The target is a universal stress protein from an uncultured delta proteobacterium, and the binder is a 76-residue minibinder.

Target sequence: MKPIKKIICPVDVYDFQPEAAEYALTLANALEAKILVVYVLEPVPPRYIEGYAFRIEAEEKKMLQNAETKMAEVMSHFCSICQDKGEVVVGYAADKILEIAKDRDGDIIVMASHCRSLVCRAVHGSVTNQVLANSNIPVLVVYPEEK

Starting binder sequence: GDDDDRDYVIFPFLFSVDGQPLLFAQRIPRSELDEDVGDEVRDRLYQVLPPLGVDDELIRVIVEAVEERLAEALAR

Modelled complex:
């Protein structure tokens, strides 16, 4: 049996829902595990000039800096068990969450889902559903109350 | 989706703690299924569910469901 030592906790730093983080902390305390809090920032769209595509690094750096500031605010809600500053990574949410869980030797993913209804999930293609369909480690999904 | 070309068995368990719905799920490739996989899923449940406040009786019910689902998957 492989012990749970690292919990991957994806969050949205611009719409933070603390319920999943609270369950991740509860597990981390009980299991003496570490939590890696991660936010996936979607890439800056390329610009096209005269048929050439180019990446605007300054815009991406600014977006990344803003997200890191928001992450620091989110991390202020976590206890000392979360020894990382949280990570902001660039990519597409489900793919990047799964990549990080593998690359960082995650043992469980703990995440929130706002889509309780089947209609919402069918129309919007939930990140949570994509993670559930493709994860090779356990996933705990928390469904917060609708407001 | 289309990127997942392996046959898989999913062990999903929906439960509630103080009115909060939770889903615990573990997905296992069918090529990796054997009798030891059931023990691994059971051990994960016993690691995860008690700290979340799930009582022993409900955990036993969930574990029995895992064993039934594994037996069905292996017999296929």
């Amino acid at each position: 049996m492989k012990p749970i030592k690292k919990i991957i906790c994806p969050v949205d730093v611009y719409d933070f829902q603390p319920e999943a983080a609270e369950y991740a902390l509860t597990l981390a305390n009980a299991l003496e595990a570490k939590i890696l809090v991660v936010y996936v920032l979607e890439p800056v769209p390329p610009r096209y000039i005269e048929g050439y595509a180019f990446r605007i690094e300054a815009e991406e750096k600014k977006m990344l800096q803003n997200a890191e500031t928001k992450m620091a605010e989110v991390m202020s809600h976590f206890c000392s068990i979360c020894q990382d500053k949280g990570e902001v990574v660039v990519g597409y949410a489900a793919d990047k969450i799964l990549e990080i869980a593998k690359d960082r030797d995650g043992d469980i993913i703990v995440m929130a889902s706002h889509c309780r209804s089947l209609v919402c999930r069918a129309v919007h293609g939930s990140v949570t559903n994509q993670v559930l369909a493709n994860s090779n480690i356990p996933v705990l999904v928390v469904y917060p109350e609708e407001k | 989706g289309d990127d997942d070309d392996r046959d898989y068995v999913i062990f999903p368990f929906l439960f509630s703690v103080d009115g909060q719905p939770l889903l615990f799920a573990q997905r296992i490739p069918r090529s990796e299924l054997d009798e030891d996989v059931g023990d691994e899923v059971r051990d994960r449940l016993y690691q995860v569910l008690p700290p979340l406040g799930v009582d022993d009786e409900l955990i036993r019910v969930i574990v029995e469901a895992v064993e039934e689902r594994l037996a069905e998957a292996l017999a296929r």

Every structure and every effect on binding described here was computed by a model that predicts protein structures, and none has been confirmed by experiment.

## Asp43 and Leu52

The first mutant carried two edits on the binder's first helix: aspartate 43 to alanine and leucine 52 to isoleucine. Asp43 rested against the target's Met1. Leu52 sat deeper, touching the target's Tyr23, Leu27 and Leu140.

The double mutant was predicted to gain affinity for the target, and both edits were carried into the working design. Ala43 and Ile52 kept the same target contacts, while the binder's Leu23 added one with the target's Tyr143. Removing a charge beside nonpolar Met1 may have helped, but the two edits were never separated.

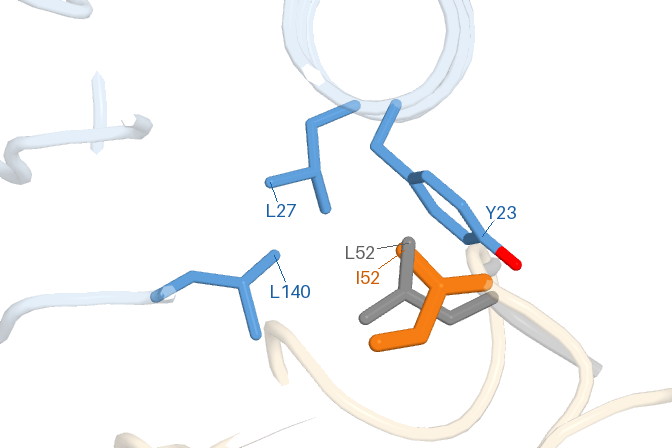
Leucine 52 to isoleucine, with the old side chain in gray, the new one in orange and the target's Tyr23, Leu27 and Leu140 in blue. Here and below, any dashes link polar atoms that lie close in one sampled model; the discussion ignores those that don't recur across predictions.

## Ala25 and Ile52

Next came alanine 25 to leucine with isoleucine 52 to glycine. Ala25 lies on the binder's second strand, where its backbone hydrogen-bonds with the backbone of the target's Val139. Ile52 touched Tyr23, Leu27 and Leu140 on the target.

The predicted effect of this pair on binding was strongly detrimental, so the working design did not change. The model gave no dependable placement for either new residue. Glycine has no side chain with which to replace isoleucine's nonpolar contacts, a likely factor, though this mutant alone could not separate the two edits.

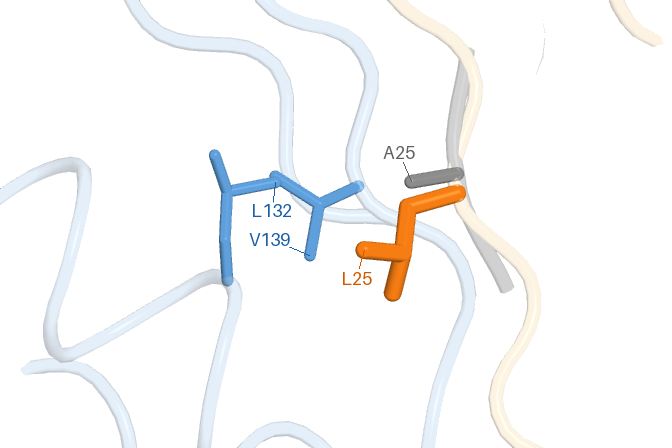
Alanine 25 to leucine, shown with the target's Leu132 and Val139.

## Pro21

This mutant changed proline 21 to aspartate. Pro21 is on the second strand, touching the target's Arg116 and Tyr143 and sharing a backbone-to-backbone hydrogen bond with Tyr143.

The predicted affinity conferred by the edit roughly equaled that of the working design, which was kept. Asp21 lost the contact with Arg116 but held on to Tyr143, backbone hydrogen bond included. That surviving bond probably explains why so large a change in polarity mattered so little.

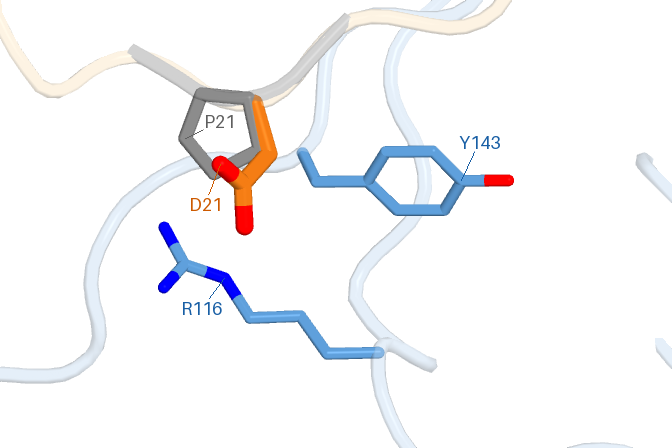
Proline 21 to aspartate, shown with the target's Arg116 and Tyr143.

## Phe24 and Glu40

Here phenylalanine 24 became glutamine and glutamate 40 became lysine. Phe24, on the second strand, lay against the target's Pro138. Glu40, on the first helix, made only a glancing contact with the target's Met1.

The double mutant was predicted to lose a great deal of affinity, and neither edit was kept. Neither new side chain was placed reliably. Trading an aromatic ring for a polar side chain beside a proline is a plausible cause, but the reversed charge at position 40 could also have contributed.

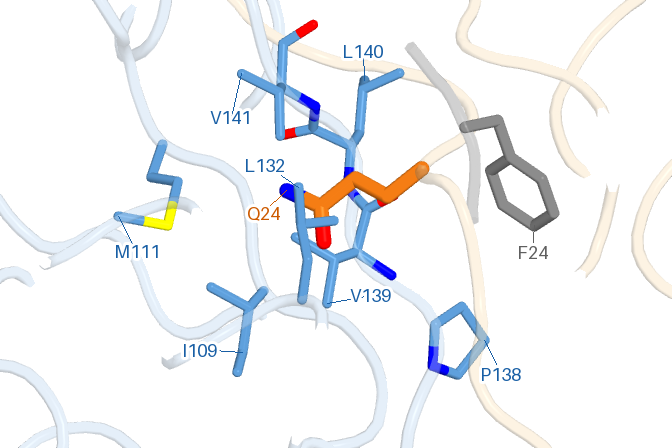
Phenylalanine 24 to glutamine, with the mutant laid onto the earlier design's pose, near the target's Ile109, Met111, Leu132, Pro138, Val139, Leu140 and Val141.

## Gln47

Glutamine 47 to methionine was tested alone. Gln47 is on the first helix, and in the working design it touched the target's Ile4 and Leu31.

The edit's predicted effect on binding was neutral, and glutamine stayed. Met47 reached the same two residues. Methionine is close to glutamine in size, which may be why the nonpolar replacement neither helped nor hurt.

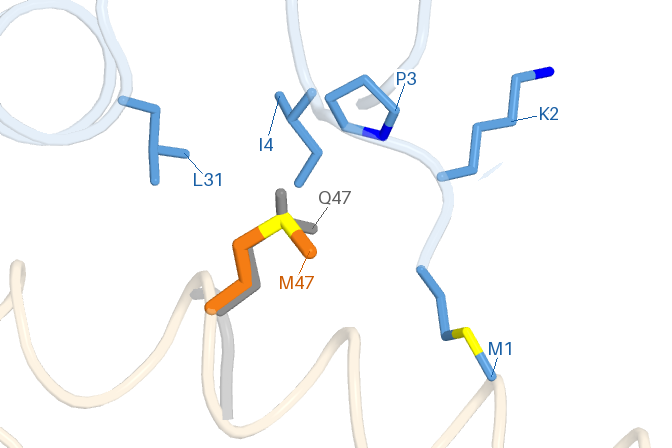
Glutamine 47 to methionine, shown with the target's Met1, Lys2, Pro3, Ile4 and Leu31.

## Leu22 and Ile52

This mutant trimmed two nonpolar side chains: leucine 22 to valine and isoleucine 52 to alanine. Leu22, on the second strand, touched the target's Tyr23 and Val142. Ile52 touched Tyr23, Leu27 and Leu140.

The affinity predicted for the pair trailed far behind that of the working design, which went forward unchanged. Val22 kept both of its contacts, but Ala52 kept only Tyr23. Nearby, Gln20 lost Tyr23, Val142 and its hydrogen bond to the backbone of Tyr143, though it touched Glu19 instead, and Phe24 gained Leu140. Lost nonpolar bulk is the likely theme, with the share of each edit unknown.

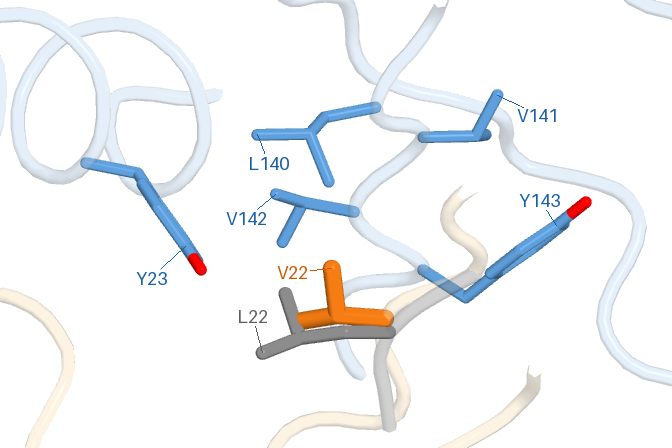
Leucine 22 to valine, shown with the target's Tyr23, Leu140, Val141, Val142 and Tyr143.

## Gln20 and Phe24

Glutamine 20 to methionine was paired with phenylalanine 24 to leucine, both on the second strand. Gln20 touched the target's Tyr23 and Val142, and its side chain hydrogen-bonded to the backbone of Tyr143. Phe24 touched Pro138.

The double mutant was predicted to keep the affinity of the working design, which was retained. Met20 lost the hydrogen bond but touched Glu19, Tyr23, Val142 and Pro144. Leu24 exchanged Pro138 for Leu140, and the binder's Leu23 lost Val141. New nonpolar contacts may have offset the losses.

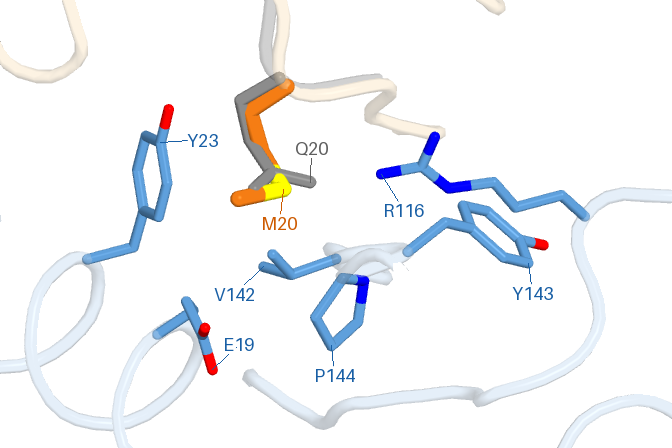
Glutamine 20 to methionine, shown with the target's Glu19, Tyr23, Arg116, Val142, Tyr143 and Pro144.

## Ala25 to isoleucine

Alanine 25 was changed to isoleucine. In the working design, Ala25 met the target only through its backbone hydrogen bond with Val139.

The predicted effect on binding was neutral, and alanine remained. Ile25 kept the backbone bond and reached the target's Leu132. Phe24 added Val139 and Leu140, and Gln47 added Met1, while Leu23 lost Val141. The larger nonpolar side chain was evidently tolerated in the model, but its extra contacts brought no predicted gain.

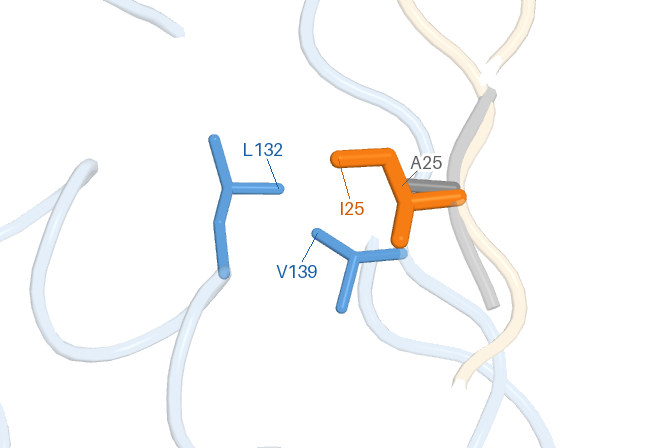
Alanine 25 to isoleucine, shown with the target's Leu132 and Val139.

## Arg27 and Val48

Two edits came together again: arginine 27 to leucine and valine 48 to alanine. Arg27, on the second strand, used its side chain to hydrogen-bond to the backbone of the target's Ala133, Asn134 and Ser135, and also bonded to Asn136. Val48, on the first helix, touched Leu27 and Ile108.

The predicted affinity of this pair fell far short of the working design's, and both edits were dropped. Leu27 in the binder touched only Ala133, and Ala48 had just slight contact with Ile4 and Leu27 of the target. Gln47 gained a hydrogen bond to the backbone of Ile4. Leucine cannot form arginine's side-chain hydrogen bonds, a probable part of the loss, but the smaller residue at 48 may share the blame.

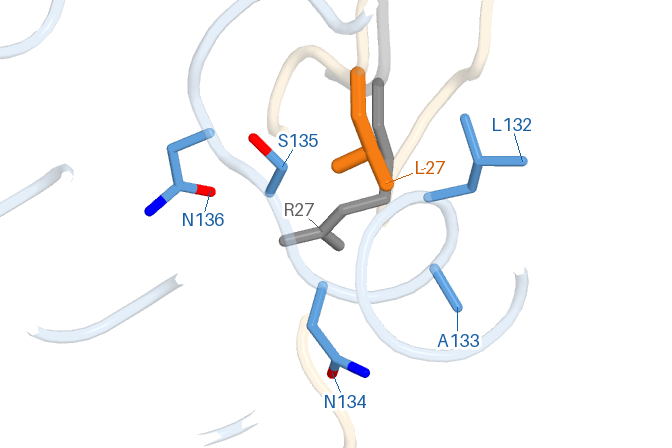
Arginine 27 to leucine, shown with the target's Leu132, Ala133, Asn134, Ser135 and Asn136.

## Leu22 to glutamine

Leucine 22 to glutamine was tried by itself. Leu22 touched the target's Tyr23 and Val142.

The mutant was predicted to lose much of its affinity, so leucine stayed. The model could not place Gln22 dependably. With only one edit, the loss belongs to this position: a polar side chain probably suits the nonpolar surroundings poorly.

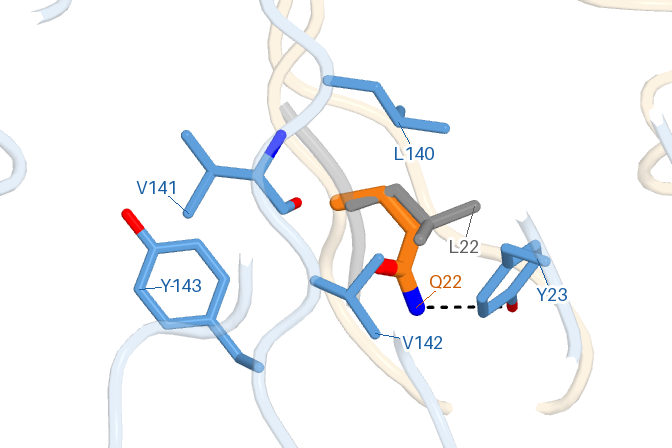
Leucine 22 to glutamine, shown with the target's Tyr23, Leu140, Val141, Val142 and Tyr143.

## Pro21 to arginine

Proline 21 was changed to arginine, a positive charge where aspartate had earlier brought a negative one. Pro21 touched the target's Arg116 and Tyr143 and shared its backbone hydrogen bond with Tyr143.

The edit's predicted effect on binding was neutral, and proline was kept. Arg21, like Asp21, lost Arg116 but retained Tyr143 and the backbone bond. Side-chain charge seems to count for little here while that bond persists.

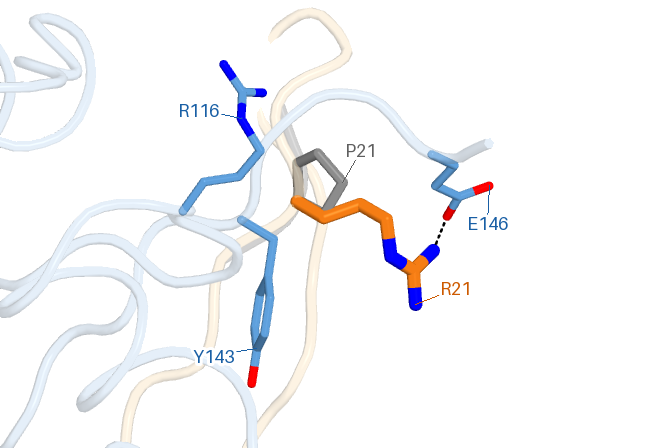
Proline 21 to arginine, shown with the target's Arg116, Tyr143 and Glu146.

## Ile52 to methionine

Isoleucine 52 to methionine was a single edit on the first helix. Ile52 touched the target's Tyr23, Leu27 and Leu140.

The predicted affinity conferred by methionine trailed that of the working design, a clear loss though not among the largest, and isoleucine stayed. Met52 kept Tyr23 and Leu140 but lost Leu27. The binder's Leu22 gained Leu140, while Arg27 lost Ala133 and Arg44 lost Pro138. Methionine is nonpolar too, so the difference may lie in its longer, more flexible shape.

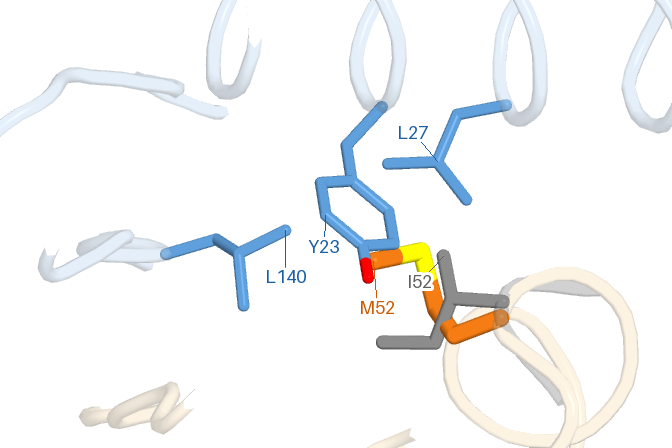
Isoleucine 52 to methionine, shown with the target's Tyr23, Leu27 and Leu140.

## Ala25 to leucine

Alanine 25 to leucine returned, this time without the glycine at position 52. Ala25 still offered the target its backbone hydrogen bond with Val139.

The mutant was predicted to hold the affinity of the working design, which was left as it was. Leu25 kept the backbone bond and touched Leu132, although Leu23 lost Val141 and Arg27 lost its hydrogen bond to Asn136. Because this edit alone was neutral, glycine 52 was probably the main source of the earlier pair's large predicted loss.

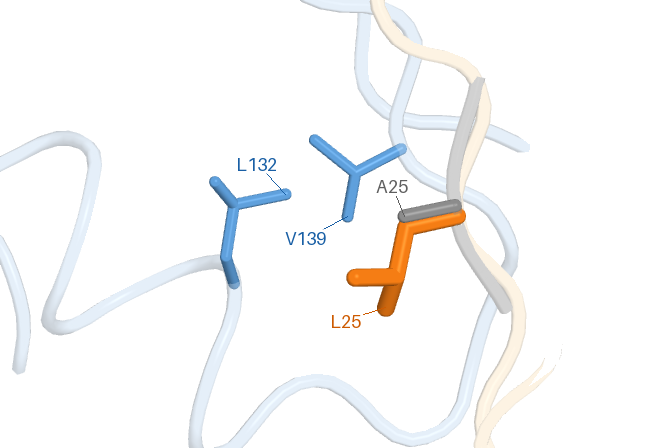
Alanine 25 to leucine, without a second edit, shown with the target's Leu132 and Val139.

## Leu22 and Ala25

Two aromatic residues went onto the second strand: leucine 22 to tyrosine and alanine 25 to tryptophan. Leu22 touched the target's Tyr23 and Val142, and Ala25 had its backbone bond with Val139.

The predicted effect on binding was severely detrimental, and neither edit was kept. Tyr22 touched Tyr23, Leu140 and Val142. Trp25 touched Leu132, hydrogen-bonded to its backbone and kept the bond with Val139. Elsewhere, Gln20 lost Tyr23, Leu23 lost Leu132 and Ile52 lost Leu140. The added bulk may have disturbed these neighbors, but the edits cannot be told apart.

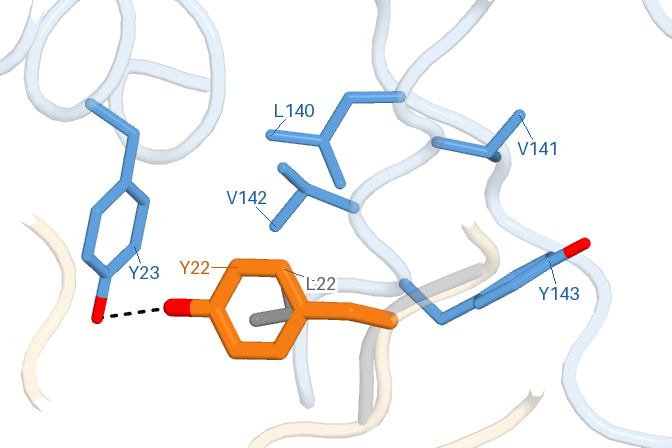
Leucine 22 to tyrosine, shown with the target's Tyr23, Leu140, Val141, Val142 and Tyr143.

## Phe15 and Leu22

Phenylalanine 15 to leucine was joined by leucine 22 to histidine. Phe15, on the first strand, only grazed the target's Leu140. Leu22 touched Tyr23 and Val142.

The predicted affinity of the double mutant was far below that of the working design, which stood. Neither new residue had a trustworthy position. Histidine is more polar than leucine, a likely drawback among nonpolar neighbors, though the change at 15 may have added to it.

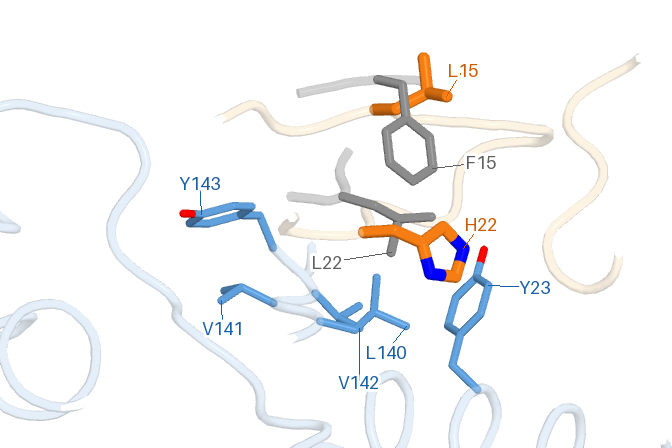
Leucine 22 to histidine and phenylalanine 15 to leucine, with the mutant laid onto the earlier design's pose, near the target's Tyr23, Leu140, Val141, Val142 and Tyr143.

## Gln47 to glutamate

Glutamine 47 became glutamate, adding a negative charge to the first helix. Gln47 touched the target's Ile4 and Leu31.

The mutant was predicted to match the working design in affinity, and glutamine was retained. Glu47 kept both contacts, and its side chain gained a hydrogen bond to the backbone of Ile4. The contacts do not explain why that extra bond brought no predicted benefit.

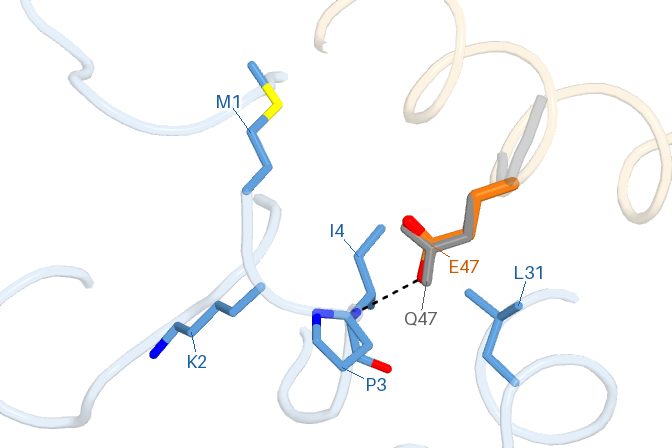
Glutamine 47 to glutamate, shown with the target's Met1, Lys2, Pro3, Ile4 and Leu31.

## Ala25 and Gln47

Alanine 25 to valine was combined with glutamine 47 to serine. Ala25 had its backbone bond with the target's Val139, and Gln47 touched Ile4 and Leu31.

The pair's predicted effect on binding was neutral, and neither edit was adopted. Val25 kept the backbone bond and touched Leu132. The much shorter Ser47 made only faint contact with Ile4 and Leu31. Phe24 gained Leu140 and Leu23 lost Val141. The contact at Leu132 may have made up for what serine gave away.

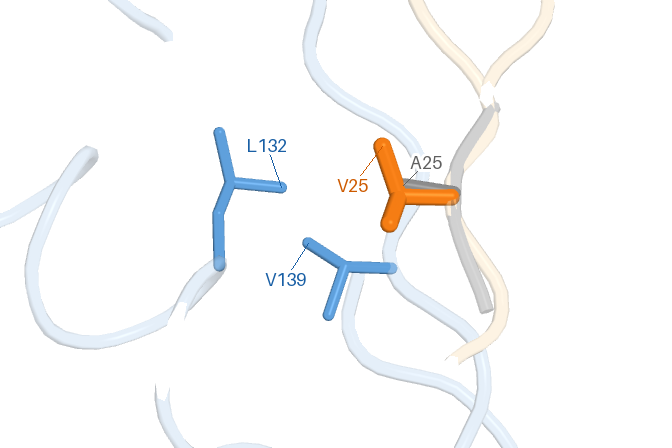
Alanine 25 to valine, shown with the target's Leu132 and Val139.

## Gln20 and Pro21

Glutamine 20 to lysine came with proline 21 to leucine. Gln20 touched the target's Tyr23 and Val142 and hydrogen-bonded to the backbone of Tyr143. Pro21 touched Arg116 and Tyr143, with its own backbone bond to Tyr143.

The predicted affinity conferred by the pair equaled that of the working design, which was kept. Lys20 touched Glu19 and Tyr23, and Leu21 held Tyr143 and the backbone bond but lost Arg116. Leu22 gained Leu140, while Leu23 lost Tyr143. Lysine's attraction to oppositely charged Glu19 may have balanced the lost hydrogen bond.

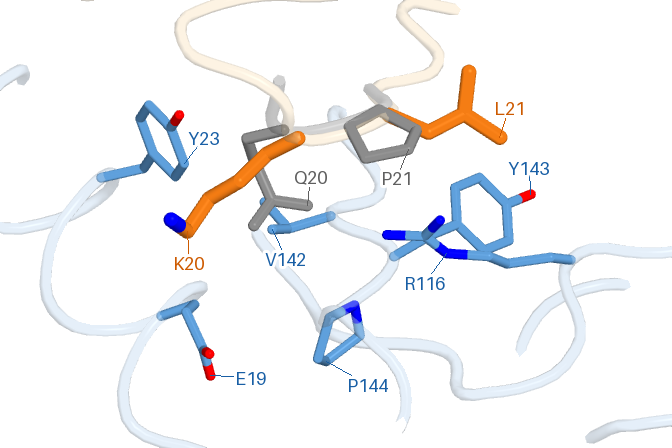
Proline 21 to leucine and glutamine 20 to lysine, shown with the target's Glu19, Tyr23, Arg116, Val142, Tyr143 and Pro144.

## Asp4

Aspartate 4 to asparagine altered the binder's N-terminal loop, within a run of acidic residues. Asp4 had no steady contact with the target.

The mutant was predicted to gain affinity, and the edit joined the working design. Asn4 had no steady target contact either, so the contacts do not explain the gain. The edit does remove one negative charge from a crowded acidic stretch, which might matter indirectly.

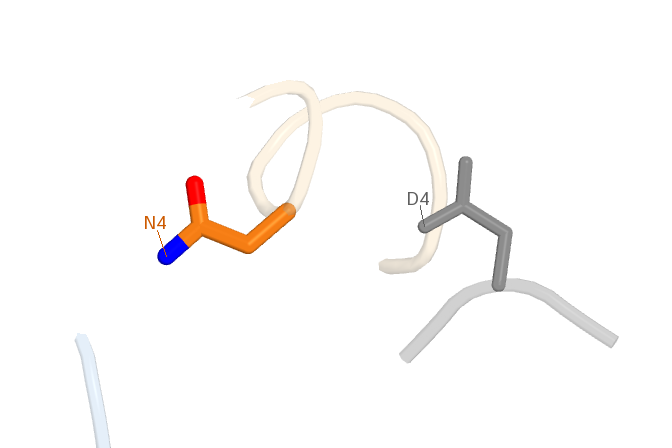
Aspartate 4 to asparagine, with the old binder laid onto the new pose and no target residue close enough to be drawn.

## The best design

The overall best was this Asp4 mutant, which differs from the start by three edits: aspartate 4 to asparagine, aspartate 43 to alanine and leucine 52 to isoleucine. It is predicted to bind better than the starting design.

Final binder sequence: GDDNDRDYVIFPFLFSVDGQPLLFAQRIPRSELDEDVGDEVRARLYQVLPPIGVDDELIRVIVEAVEERLAEALAR

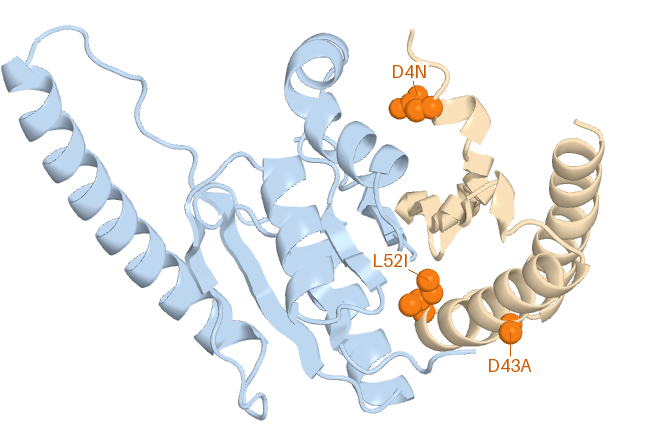
The whole final complex, with the target in pale blue, the binder in pale orange and the side chains that differ from the start as orange spheres.

## What this target wants from a binder

The predictions favor a nonpolar core at binder positions 22 and 52, facing the target's Tyr23, Leu140 and Val142. Leucine is the choice at 22: glutamine alone was heavily penalized, and valine, tyrosine and histidine all appeared in pairs that fared badly. Isoleucine is favored at 52, where methionine was worse and glycine probably much worse. Alanine there is suspect, though it was tested only alongside valine 22.

Arginine 27 is worth keeping for its hydrogen bonds around the target's residues 133 to 136, and valine 48 for its nonpolar contacts, although the two were changed only together. At 24, a nonpolar side chain looks safer: leucine was tolerated in a pair, while glutamine appeared in a poor one.

Other positions are forgiving. Position 21 accepted aspartate, arginine and, in a pair, leucine, always keeping its backbone bond with Tyr143. Position 25 accepted leucine, isoleucine and, in a pair, valine, but tryptophan there is a risk. Position 47 took methionine and glutamate, and position 20 took methionine and lysine in pairs.

Finally, the predictions favor fewer negative charges at positions 4 and 43, though the reason at 4 is unclear and the edit at 43 was never tested alone. What to avoid most is polarity at 22 and lost bulk at 52.